# Fitting a minibinder to a DUF4326 domain

The binder covers a surface made of arginine-rich loops and a neighbouring helix, with a tryptophan in each region. This surface belongs to a DUF4326 domain-containing protein from Sphingomonadaceae. All structures and binding outcomes here are computed predictions, and none comes from an assay.

The target sequence: MILRTPRRHQRSRKRGATTPEGIIYCGRPTIRGNPFRADRFGHARSVRLYRRWLSRALTIGDLERLGFNQSEINGLVQWRNRLDRELPTLRGRDLQCWCPLSSRWCHVDALLEAANP

The starting minibinder, 93 residues long: GYDGDDDDDDEKFSKKELRELLKEFEELEESIDDIDDAKFFADNALDWMMDARIYGSEEDKKKLKRLYRNADDMETIRAFFKFMRSIIKKQIQ

Predicted starting complex, target first:
């Protein structure tokens, strides 16, 4: 039984750094990465879009207005379905991304919430 | 100060992590049978390889981008995936 709340970890950028045992890497190019790139949308907006996407609150019309074509939208939908199948494996696990722990905006915070309702 | 030349994070992923990612890619690629799904993964993987500098020579980098740009069906995008994995395997060896 897990006695503590799963946490977000900041991955080290040092050469040769590895993910500690029991922590799941959630950056690109894995299914757990944020498909709404920060260099396209800005960091805060990228995370807000990710939260809406996780909650299935982004409509096809929303994605079209954001500039995604039909092929990209189809890919996003299938990718979201794969993430659904993976979410149970994330329950109770600490998750890792590159963002500083002090950052208000990280997609892994949304993943933690989705995996641990 | 510093001057950017003492940046030693060229290898953002260890060989162990690359082996694990390569296994995840192989499993994912096996499950992909739709071109839109394949392009979504390929775009993510290409961007990651550029950002993490996981490419061999400039020639390999150019070929990787060319294969991605020209992929328009499952056969051609699987050729992209195969070349991508070969580049990653070189980094592991």
């Amino acid at each position: 039984m897990i006695l503590r709340t799963p946490r977000r970890h900041q991955r080290s950028r040092k050469r040769g750094a590895t993910t500690p045992e029991g922590i799941i890497y959630c950056g690109r190019p894995t299914i757990r990465g944020n498909p709404f790139r920060a260099d396209r949308f800005g960091h805060a907006r990228s995370v807000r879009l990710y939260r809406r996407w996780l909650s299935r609150a982004l409509t096809i019309g929303d994605l079209e207005r954001l500039g995604f074509n039909q092929s990209e939208i189809n890919g996003l939908v299938q990718w979201r379905n794969r993430l659904d199948r993976e979410l149970p494996t994330l329950r109770g696990r600490d998750l890792q991304c590159w963002c500083p722990l002090s950052s208000r905006w990280c997609h892994v915070d949304a993943l933690l919430e989705a995996a641990n309702p | 100060g510093y001057d950017g030349d003492d940046d030693d994070d060229d290898e953002k992923f260890s060989k162990k992590e690359l082996r694990e990612l390569l296994k995840e890619f192989e499993e994912l690629e096996e499950s992909i049978d739709d071109i839109d799904d394949a392009k979504f993964f390929a775009d993510n993987a290409l961007d990651w390889m550029m950002d993490a500098r996981i490419y061999g020579s400039e020639e390999d980098k150019k070929k990787l981008k060319r294969l991605y740009r020209n992929a328009d069906d499952m056969e051609t995008i699987r050729a992209f995936f195969k070349f991508m994995r070969s580049i990653i395997k070189k980094q592991i060896q």

The binder meets the target with its N-terminal loop, its first two helices and the loop linking them. Each candidate makes one or more replacements in the working design, the best binder so far, and is judged against it.

## The Arg28–Pro29 patch and its surroundings

The first candidate carries W48F in helix 2, where the binder's Trp48 rests against the target's Arg28 and Pro29. Provided W48F is present, the binder's hold is predicted to loosen greatly. No reliable bound arrangement emerges, so there are no contacts to explain the loss. The smaller ring may offer too little surface in this particular sequence.

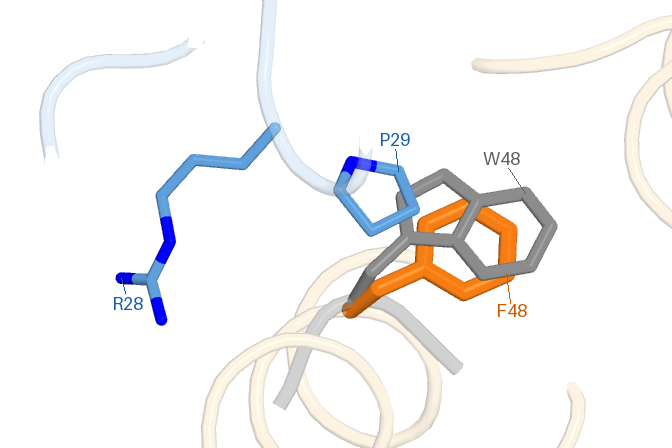
W48F beside the target's Arg28 and Pro29, with the old side chain gray, the new one orange and target residues blue. Dashes in these pictures mark polar contacts in a single prediction; a bond that most other predictions lack is treated as absent in the text.

The next candidate combines F13Y, E17S, D36A and D51E. Phe13 lies against the target's Tyr25 and Trp98, Glu17 bonds to its Arg11 and Thr19, Asp36 hydrogen-bonds to its Ser71 and Asn74, and Asp51 pairs with its Arg28. With these in place, predicted binding falls steeply. Again the binder finds no dependable placement. Removing acidic partners at 17 and 36 together may be costly, but no replacement is isolated.

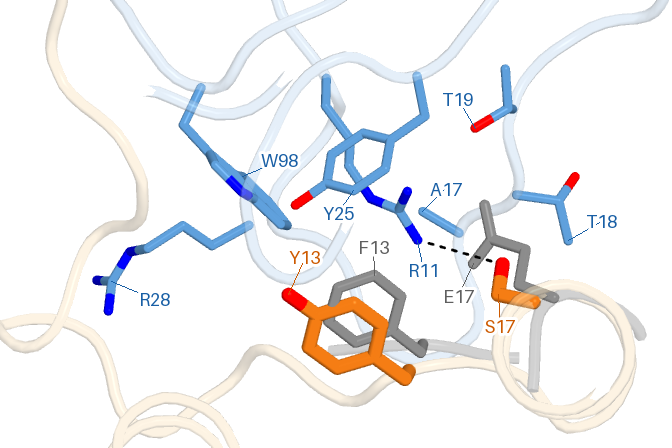
F13Y and E17S near the target's Arg11, Thr19, Tyr25 and Trp98.

K12H, D37E and W48F come together. Lys12 bonds through its backbone to the target's Arg11 but sits near the like-charged Arg13. Asp37 touches the target's Gln78 and forms a salt bridge with Arg82, and Trp48 covers the Arg28–Pro29 patch. The set appears beneficial to predicted binding and becomes the working design. His12 keeps the backbone bond without the repulsion, Glu37 keeps the bridge while reaching the target's Trp79, and Phe48 touches Pro29. Since W48F fares badly alone, its companions probably compensate.

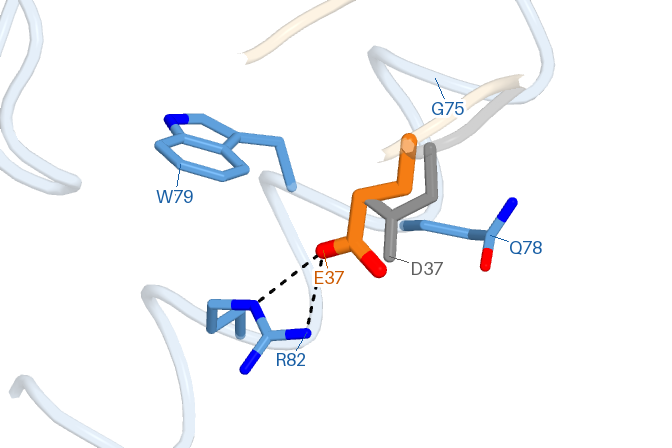
D37E among the target's Gln78, Trp79 and Arg82.

## The binder's loops and helix 1

H12L, I32V and D34N all fall in loops. His12 makes the backbone bond to the target's Arg11, Ile32 grazes its Trp79 and Arg82, and Asp34 hydrogen-bonds to and leans on its Gln78. This candidate, compared with the working design, is predicted to reduce affinity sharply. Leu12 adds contact with the target's Arg13 and Trp98, Val32 still skims Arg82, and Asn34 retains the hydrogen bond. These contacts do not explain the drop, though losing an acid near a basic surface could contribute.

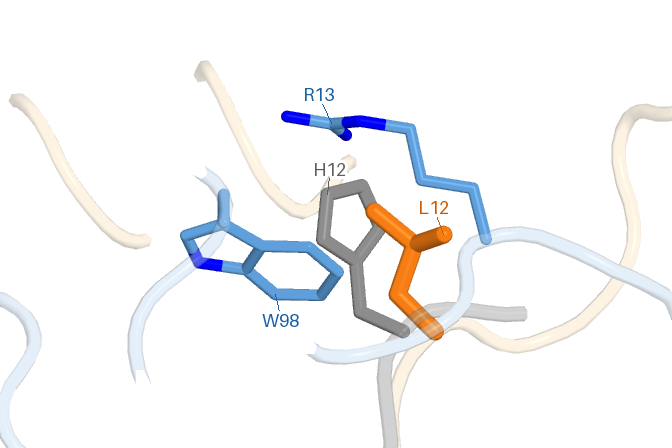
H12L beside the target's Arg13 and Trp98.

Another candidate has D10A, A45R and F48A. Asp10 lies along the target's Lys14 and Arg15, bonding to the latter's backbone, while Ala45 and Phe48 touch its Pro29. Provided these are present, the modelled hold will loosen considerably. Arg45 bonds to the backbone of Pro29, but the binder settles differently, with Phe13 leaving the target's Trp98 and Leu28 leaving its Trp79. A bulky positive residue and a missing ring may together unseat helix 2.

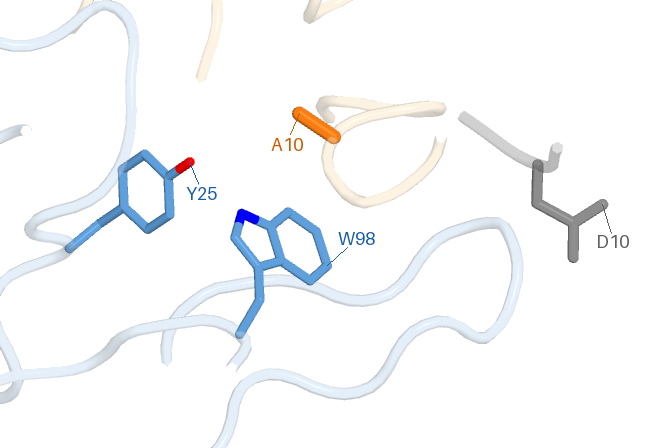
D10A near the target's Tyr25 and Trp98, with the earlier binder superimposed on the new placement.

D10A is next joined by K16E and E24K. Asp10 meets the target's Lys14 and Arg15, while in helix 1 Lys16 pairs with the target's Glu21 and Glu24 with its Arg32. With these in place, computed binding falls a long way. None of the new residues keeps a lasting contact, and the binder moves. Each charge reversal turns attraction into potential repulsion, a plausible cause.

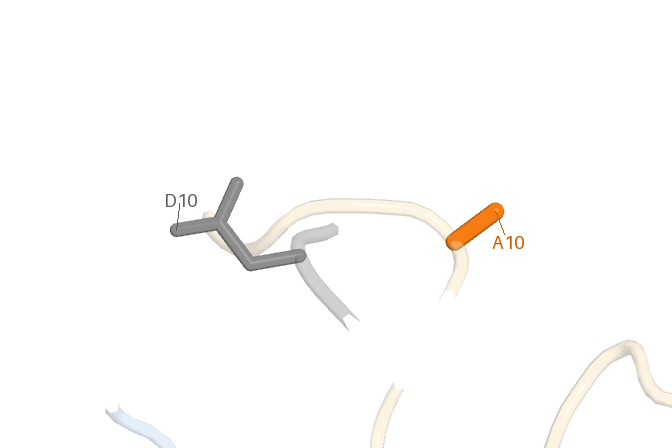
D10A with the earlier binder overlaid on the new placement and no target residue near enough to draw.

The following candidate carries Y2M, L28A and A45E. Tyr2 has no regular partner, Leu28 in helix 1 nestles against the target's Ile31, Trp79 and Arg82, and Ala45 touches its Pro29. The combination appears detrimental to predicted binding. Met2 stays free and Glu45 still meets Pro29, but Ala28 only brushes Arg82. Lost hydrophobic contact at 28 is the likeliest cost.

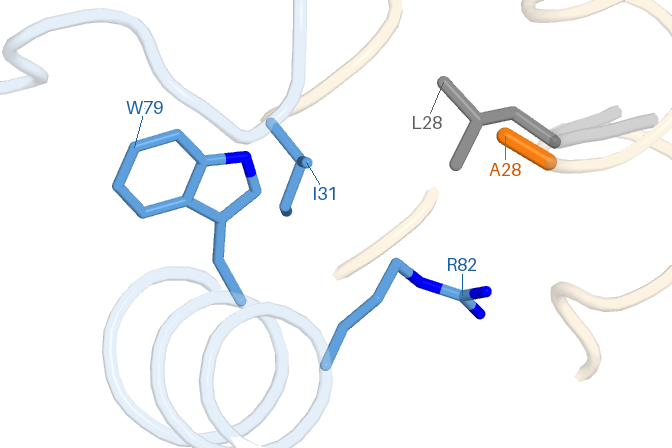
L28A facing the target's Ile31, Trp79 and Arg82.

E17Q, F25I and E37I span both helices. Glu17 bonds to the target's Arg11 and Thr19, Phe25 rests on its Pro29, and Glu37 touches its Gln78 and Trp79 while pairing with Arg82. Against the working design, this set is predicted to reduce affinity heavily. Ile25 and Ile37 keep their nonpolar contacts, but both salt bridges vanish and the binder repositions. Those charge pairs probably help hold it in register.

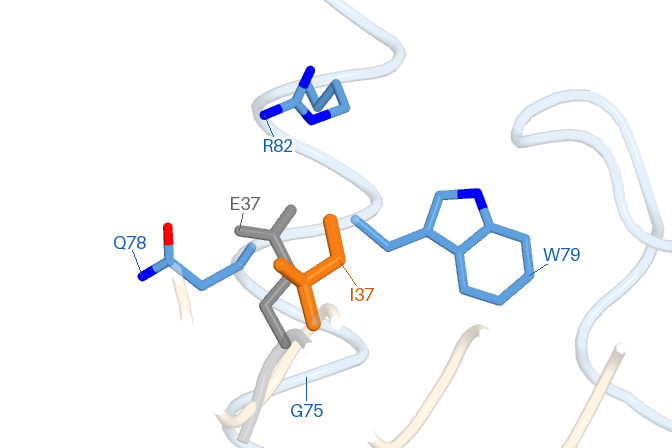
E37I beside the target's Gln78, Trp79 and Arg82.

G1A, D3P and E11H alter the N-terminal loop. Gly1 and Asp3 make no persistent contact, and Glu11 just reaches the target's Arg13. Provided these are present, the predicted grip will stay much the same, so the working design stands. His11 hydrogen-bonds to Arg13 and Ala1 skims the target's Arg15, peripheral contacts that seem to add little.

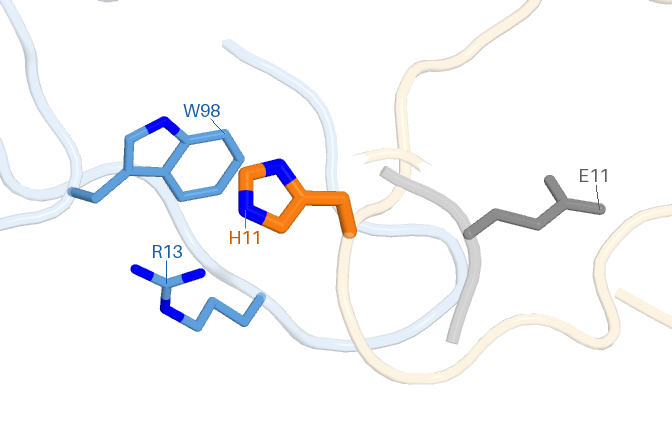
E11H near the target's Arg13 and Trp98, with the earlier binder superimposed on the new placement.

## Helix 2 and the Trp79 surface

The next candidate holds E11D, D34E, F40L and F48L. Glu11 grazes the target's Arg13 and Asp34 bonds to its Gln78. In helix 2, Phe40 covers the target's Pro35, Gly75, Leu76 and Trp79, and Phe48 touches its Pro29. With these in place, predicted binding falls markedly. Asp11 gains a salt bridge to Arg13, Glu34 and Leu48 keep the old partners, and Leu40 loses Pro35 and Gly75. The leucines may fit less well than the rings, though the contacts leave the cause unclear.

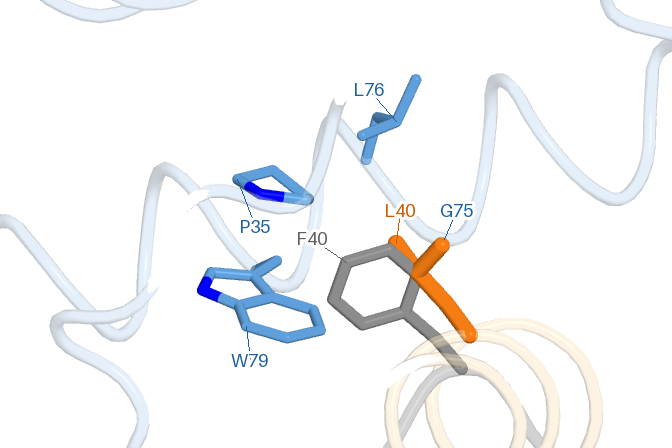
F40L against the target's Pro35, Gly75, Leu76 and Trp79.

Y2L, D10A, F25M and Q91E are tried together. Tyr2 and Gln91, the latter in helix 4, have no stable partners. Asp10 lies along the target's Lys14 and Arg15, and Phe25 rests on its Pro29. This set appears beneficial to modelled binding and is carried forward whole. Met25 stays on Pro29, joined by the binder's Leu21. Ala10 gives up the old contacts, but the binder's Asp9 gains a backbone bond to the target's Arg13. Flexible methionine may let helix 1 settle better, although the credit cannot be divided.

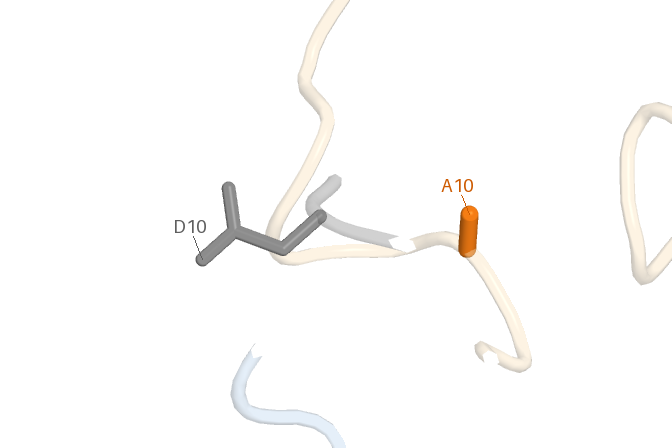
D10A with the earlier binder overlaid on the new placement, without any target residue in drawing range.

F40V acts alone on the ring that covers the target's Pro35, Gly75, Leu76 and Trp79. Compared with the working design, it is predicted to enhance affinity, and it is adopted. Val40 keeps all these partners except Pro35. Elsewhere, the binder's Ser31 and Ile32 gain contacts with the target's Arg82, and its Glu11 bonds to Trp98. Glycine leaves the target helix flat here, so a compact, branched side chain may allow closer seating.

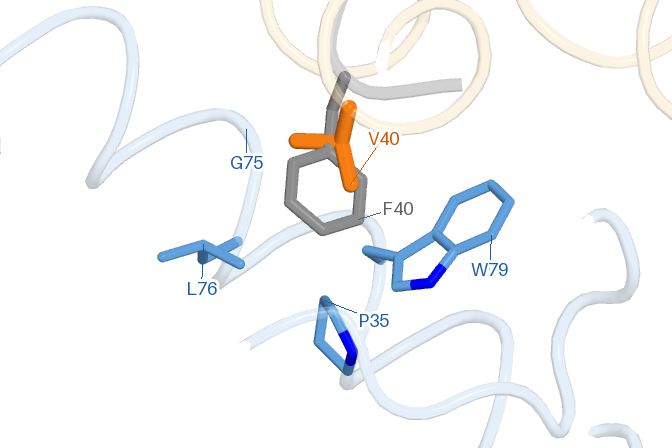
F40V beside the target's Pro35, Gly75, Leu76 and Trp79.

D36T, N44W and F48D all lie in helix 2. Asp36 hydrogen-bonds to the target's Ser71 and Asn74, Asn44 touches its Arg28, and Phe48 covers Arg28 and Pro29. Provided these are present, the computed hold will loosen greatly. Trp44 spreads from the target's Arg28 to its Trp79, and Asp48 pairs with Arg28. However, Thr36 loses the hydrogen bonds, Asp48 leaves Pro29, and the binder's Leu28 leaves Trp79. The added bulk seemingly cannot make up for these losses, and may cause some.

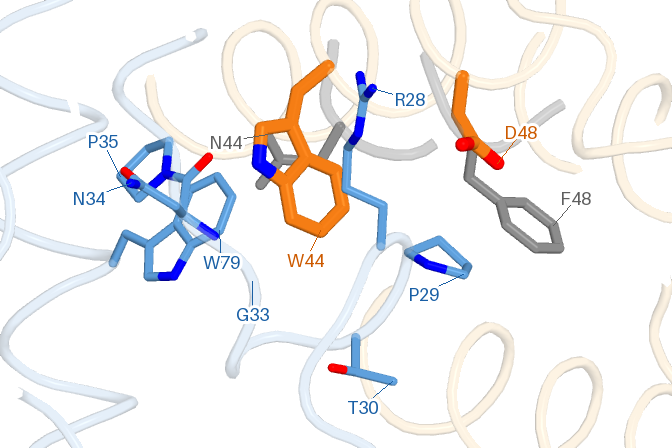
N44W and F48D near the target's Arg28, Pro29, Pro35 and Trp79.

H12W replaces a loop histidine that touches the target's Arg15 and bonds through its backbone to Arg11. With it in place, predicted binding stays about level, and His12 remains. Trp12 keeps the backbone bond and lies against the target's Arg13 and Trp98, but the binder's Asp9 and Glu11 lose their bonds there. Gains and losses probably cancel.

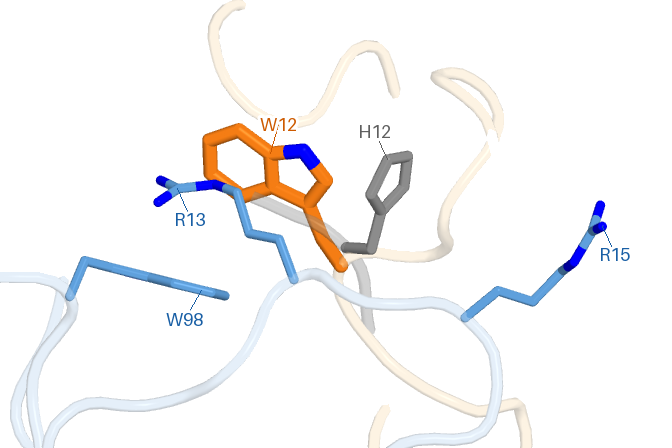
H12W among the target's Arg13, Arg15 and Trp98.

E37K reverses the charge of the glutamate that touches the target's Gln78 and Trp79 and pairs with its Arg82. It appears strongly detrimental to predicted binding. Lys37 lies against the target's Asn74 and Gln78 instead, and the binder's Ser31 loses its backbone bond to Arg82. Repulsion probably takes the place of the salt bridge.

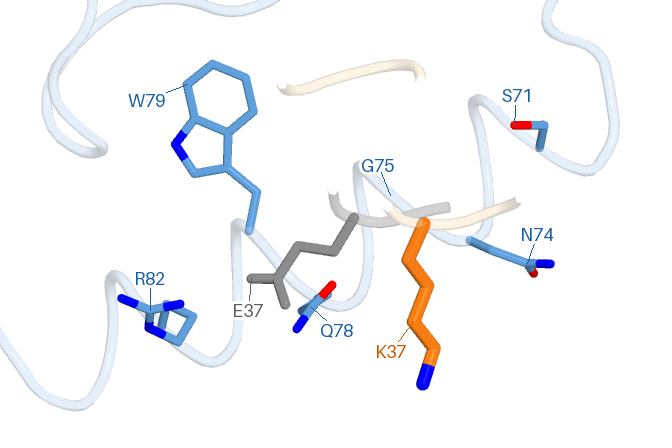
E37K near the target's Asn74, Gln78, Trp79 and Arg82.

E37I, now on its own, puts a nonpolar side chain in place of that same partner of the target's Arg82. Compared with the working design, it is predicted to reduce affinity. Ile37 touches the target's Gln78, Trp79 and Arg82 but cannot form a salt bridge. The series suggests a preference for charge: acid does best, neutral worse and base worst.

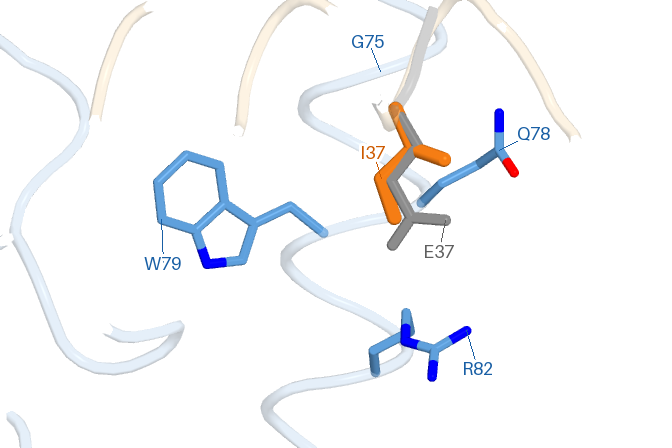
E37I against the target's Gln78, Trp79 and Arg82.

## The acidic loop and the Arg28–Arg37 edge

D8N, E11D, V40I and D47S form the next candidate. Asp8 skims the target's Arg13, Glu11 bonds to its Arg13 and Trp98, and Val40 sits on its Gly75, Leu76 and Trp79. Asp47 bridges the target's Arg28 and Arg37 but lies near its Asp39. Provided these are present, the modelled hold will be roughly unchanged, and none is kept. Asp11 retains the salt bridge and Ile40 matches valine's contacts. Ser47 gives up both attraction and repulsion, which may partly offset each other.

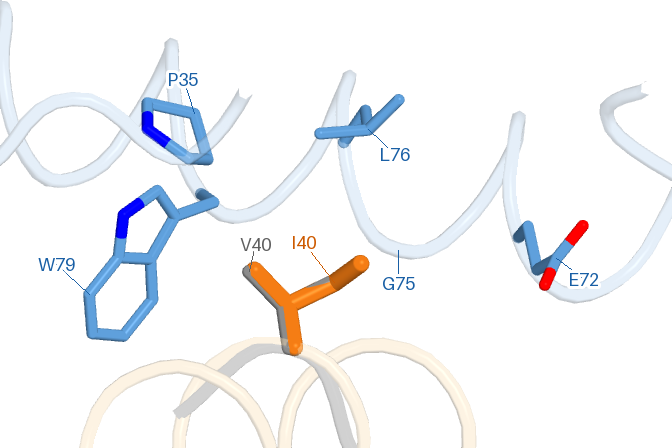
V40I beside the target's Gly75, Leu76 and Trp79.

D7H changes a loop aspartate that only brushes the target's Arg15. With it in place, predicted binding stays essentially level, so Asp7 stays. His7 finds no lasting partner, which suggests that this position contributes little.

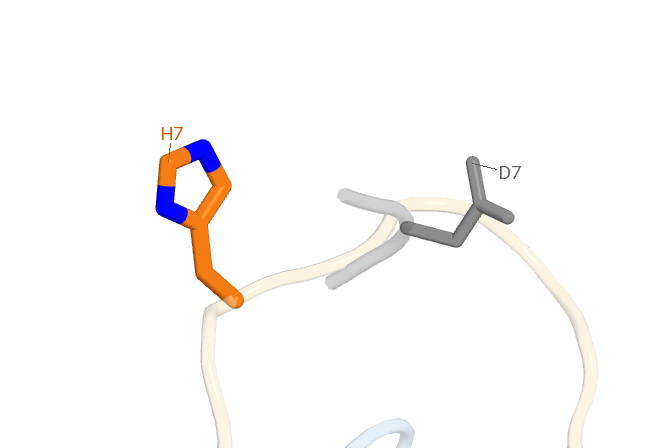
D7H with the earlier binder superimposed on the new placement and no target residue close enough to show.

Another candidate combines D7Q, F13D, F41V and D47Q. Asp7 brushes the target's Arg15, Phe13 lies among its Arg11, Tyr25 and Trp98, Phe41 spans its Pro29 and Trp79, and Asp47 pairs with its Arg28 and Arg37. The set appears detrimental to predicted binding. The binder shifts, leaving Asp13 against the target's Thr18, Val41 without Pro29, and Gln47 touching the arginines without salt bridges. Since other replacements at 7 and 47 are tolerated, the lost rings are the likelier cause.

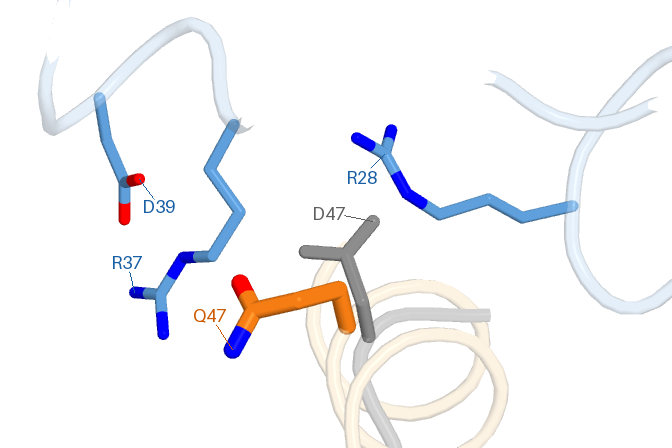
D47Q near the target's Arg28, Arg37 and Asp39.

## The whole interface

The best design is the one obtained with F40V, which also carries Y2L, D10A, K12H, F25M, D37E, W48F and Q91E. It is predicted to bind far better than the starting binder, with a confidently modelled interface.

Its sequence: GLDGDDDDDAEHFSKKELRELLKEMEELEESIDDIDEAKVFADNALDFMMDARIYGSEEDKKKLKRLYRNADDMETIRAFFKFMRSIIKKEIQ

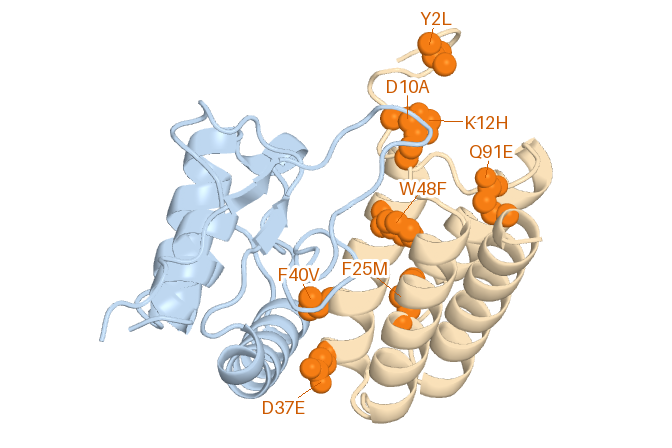
The final complex, with the target pale blue, the binder pale orange and side chains that differ from the start as orange spheres.

The predictions favor acids placed against this target's arginines. The clearest case is binder Glu37 opposite Arg82. Glu17 opposite Arg11, Glu24 opposite Arg32 and the hydrogen bonds of Asp36 also look worth keeping, though they are changed only in combination.

They also favor nonpolar cover for the target's rings: binder Phe13 against Tyr25 and Trp98, Leu28 and Phe41 against Trp79, and Met25 and Phe48 around Pro29. Position 40 suits a compact branched residue such as valine, with isoleucine apparently tolerated. The start of the N-terminal loop is permissive, and Asp47 seems replaceable despite its salt bridges.

The predictions argue against positive charge facing the arginines, against cutting the main hydrophobic side chains down to alanine or swapping them for acids, and against bulk that gains contacts while displacing established ones. As W48F shows, each replacement needs judging in the sequence that will carry it.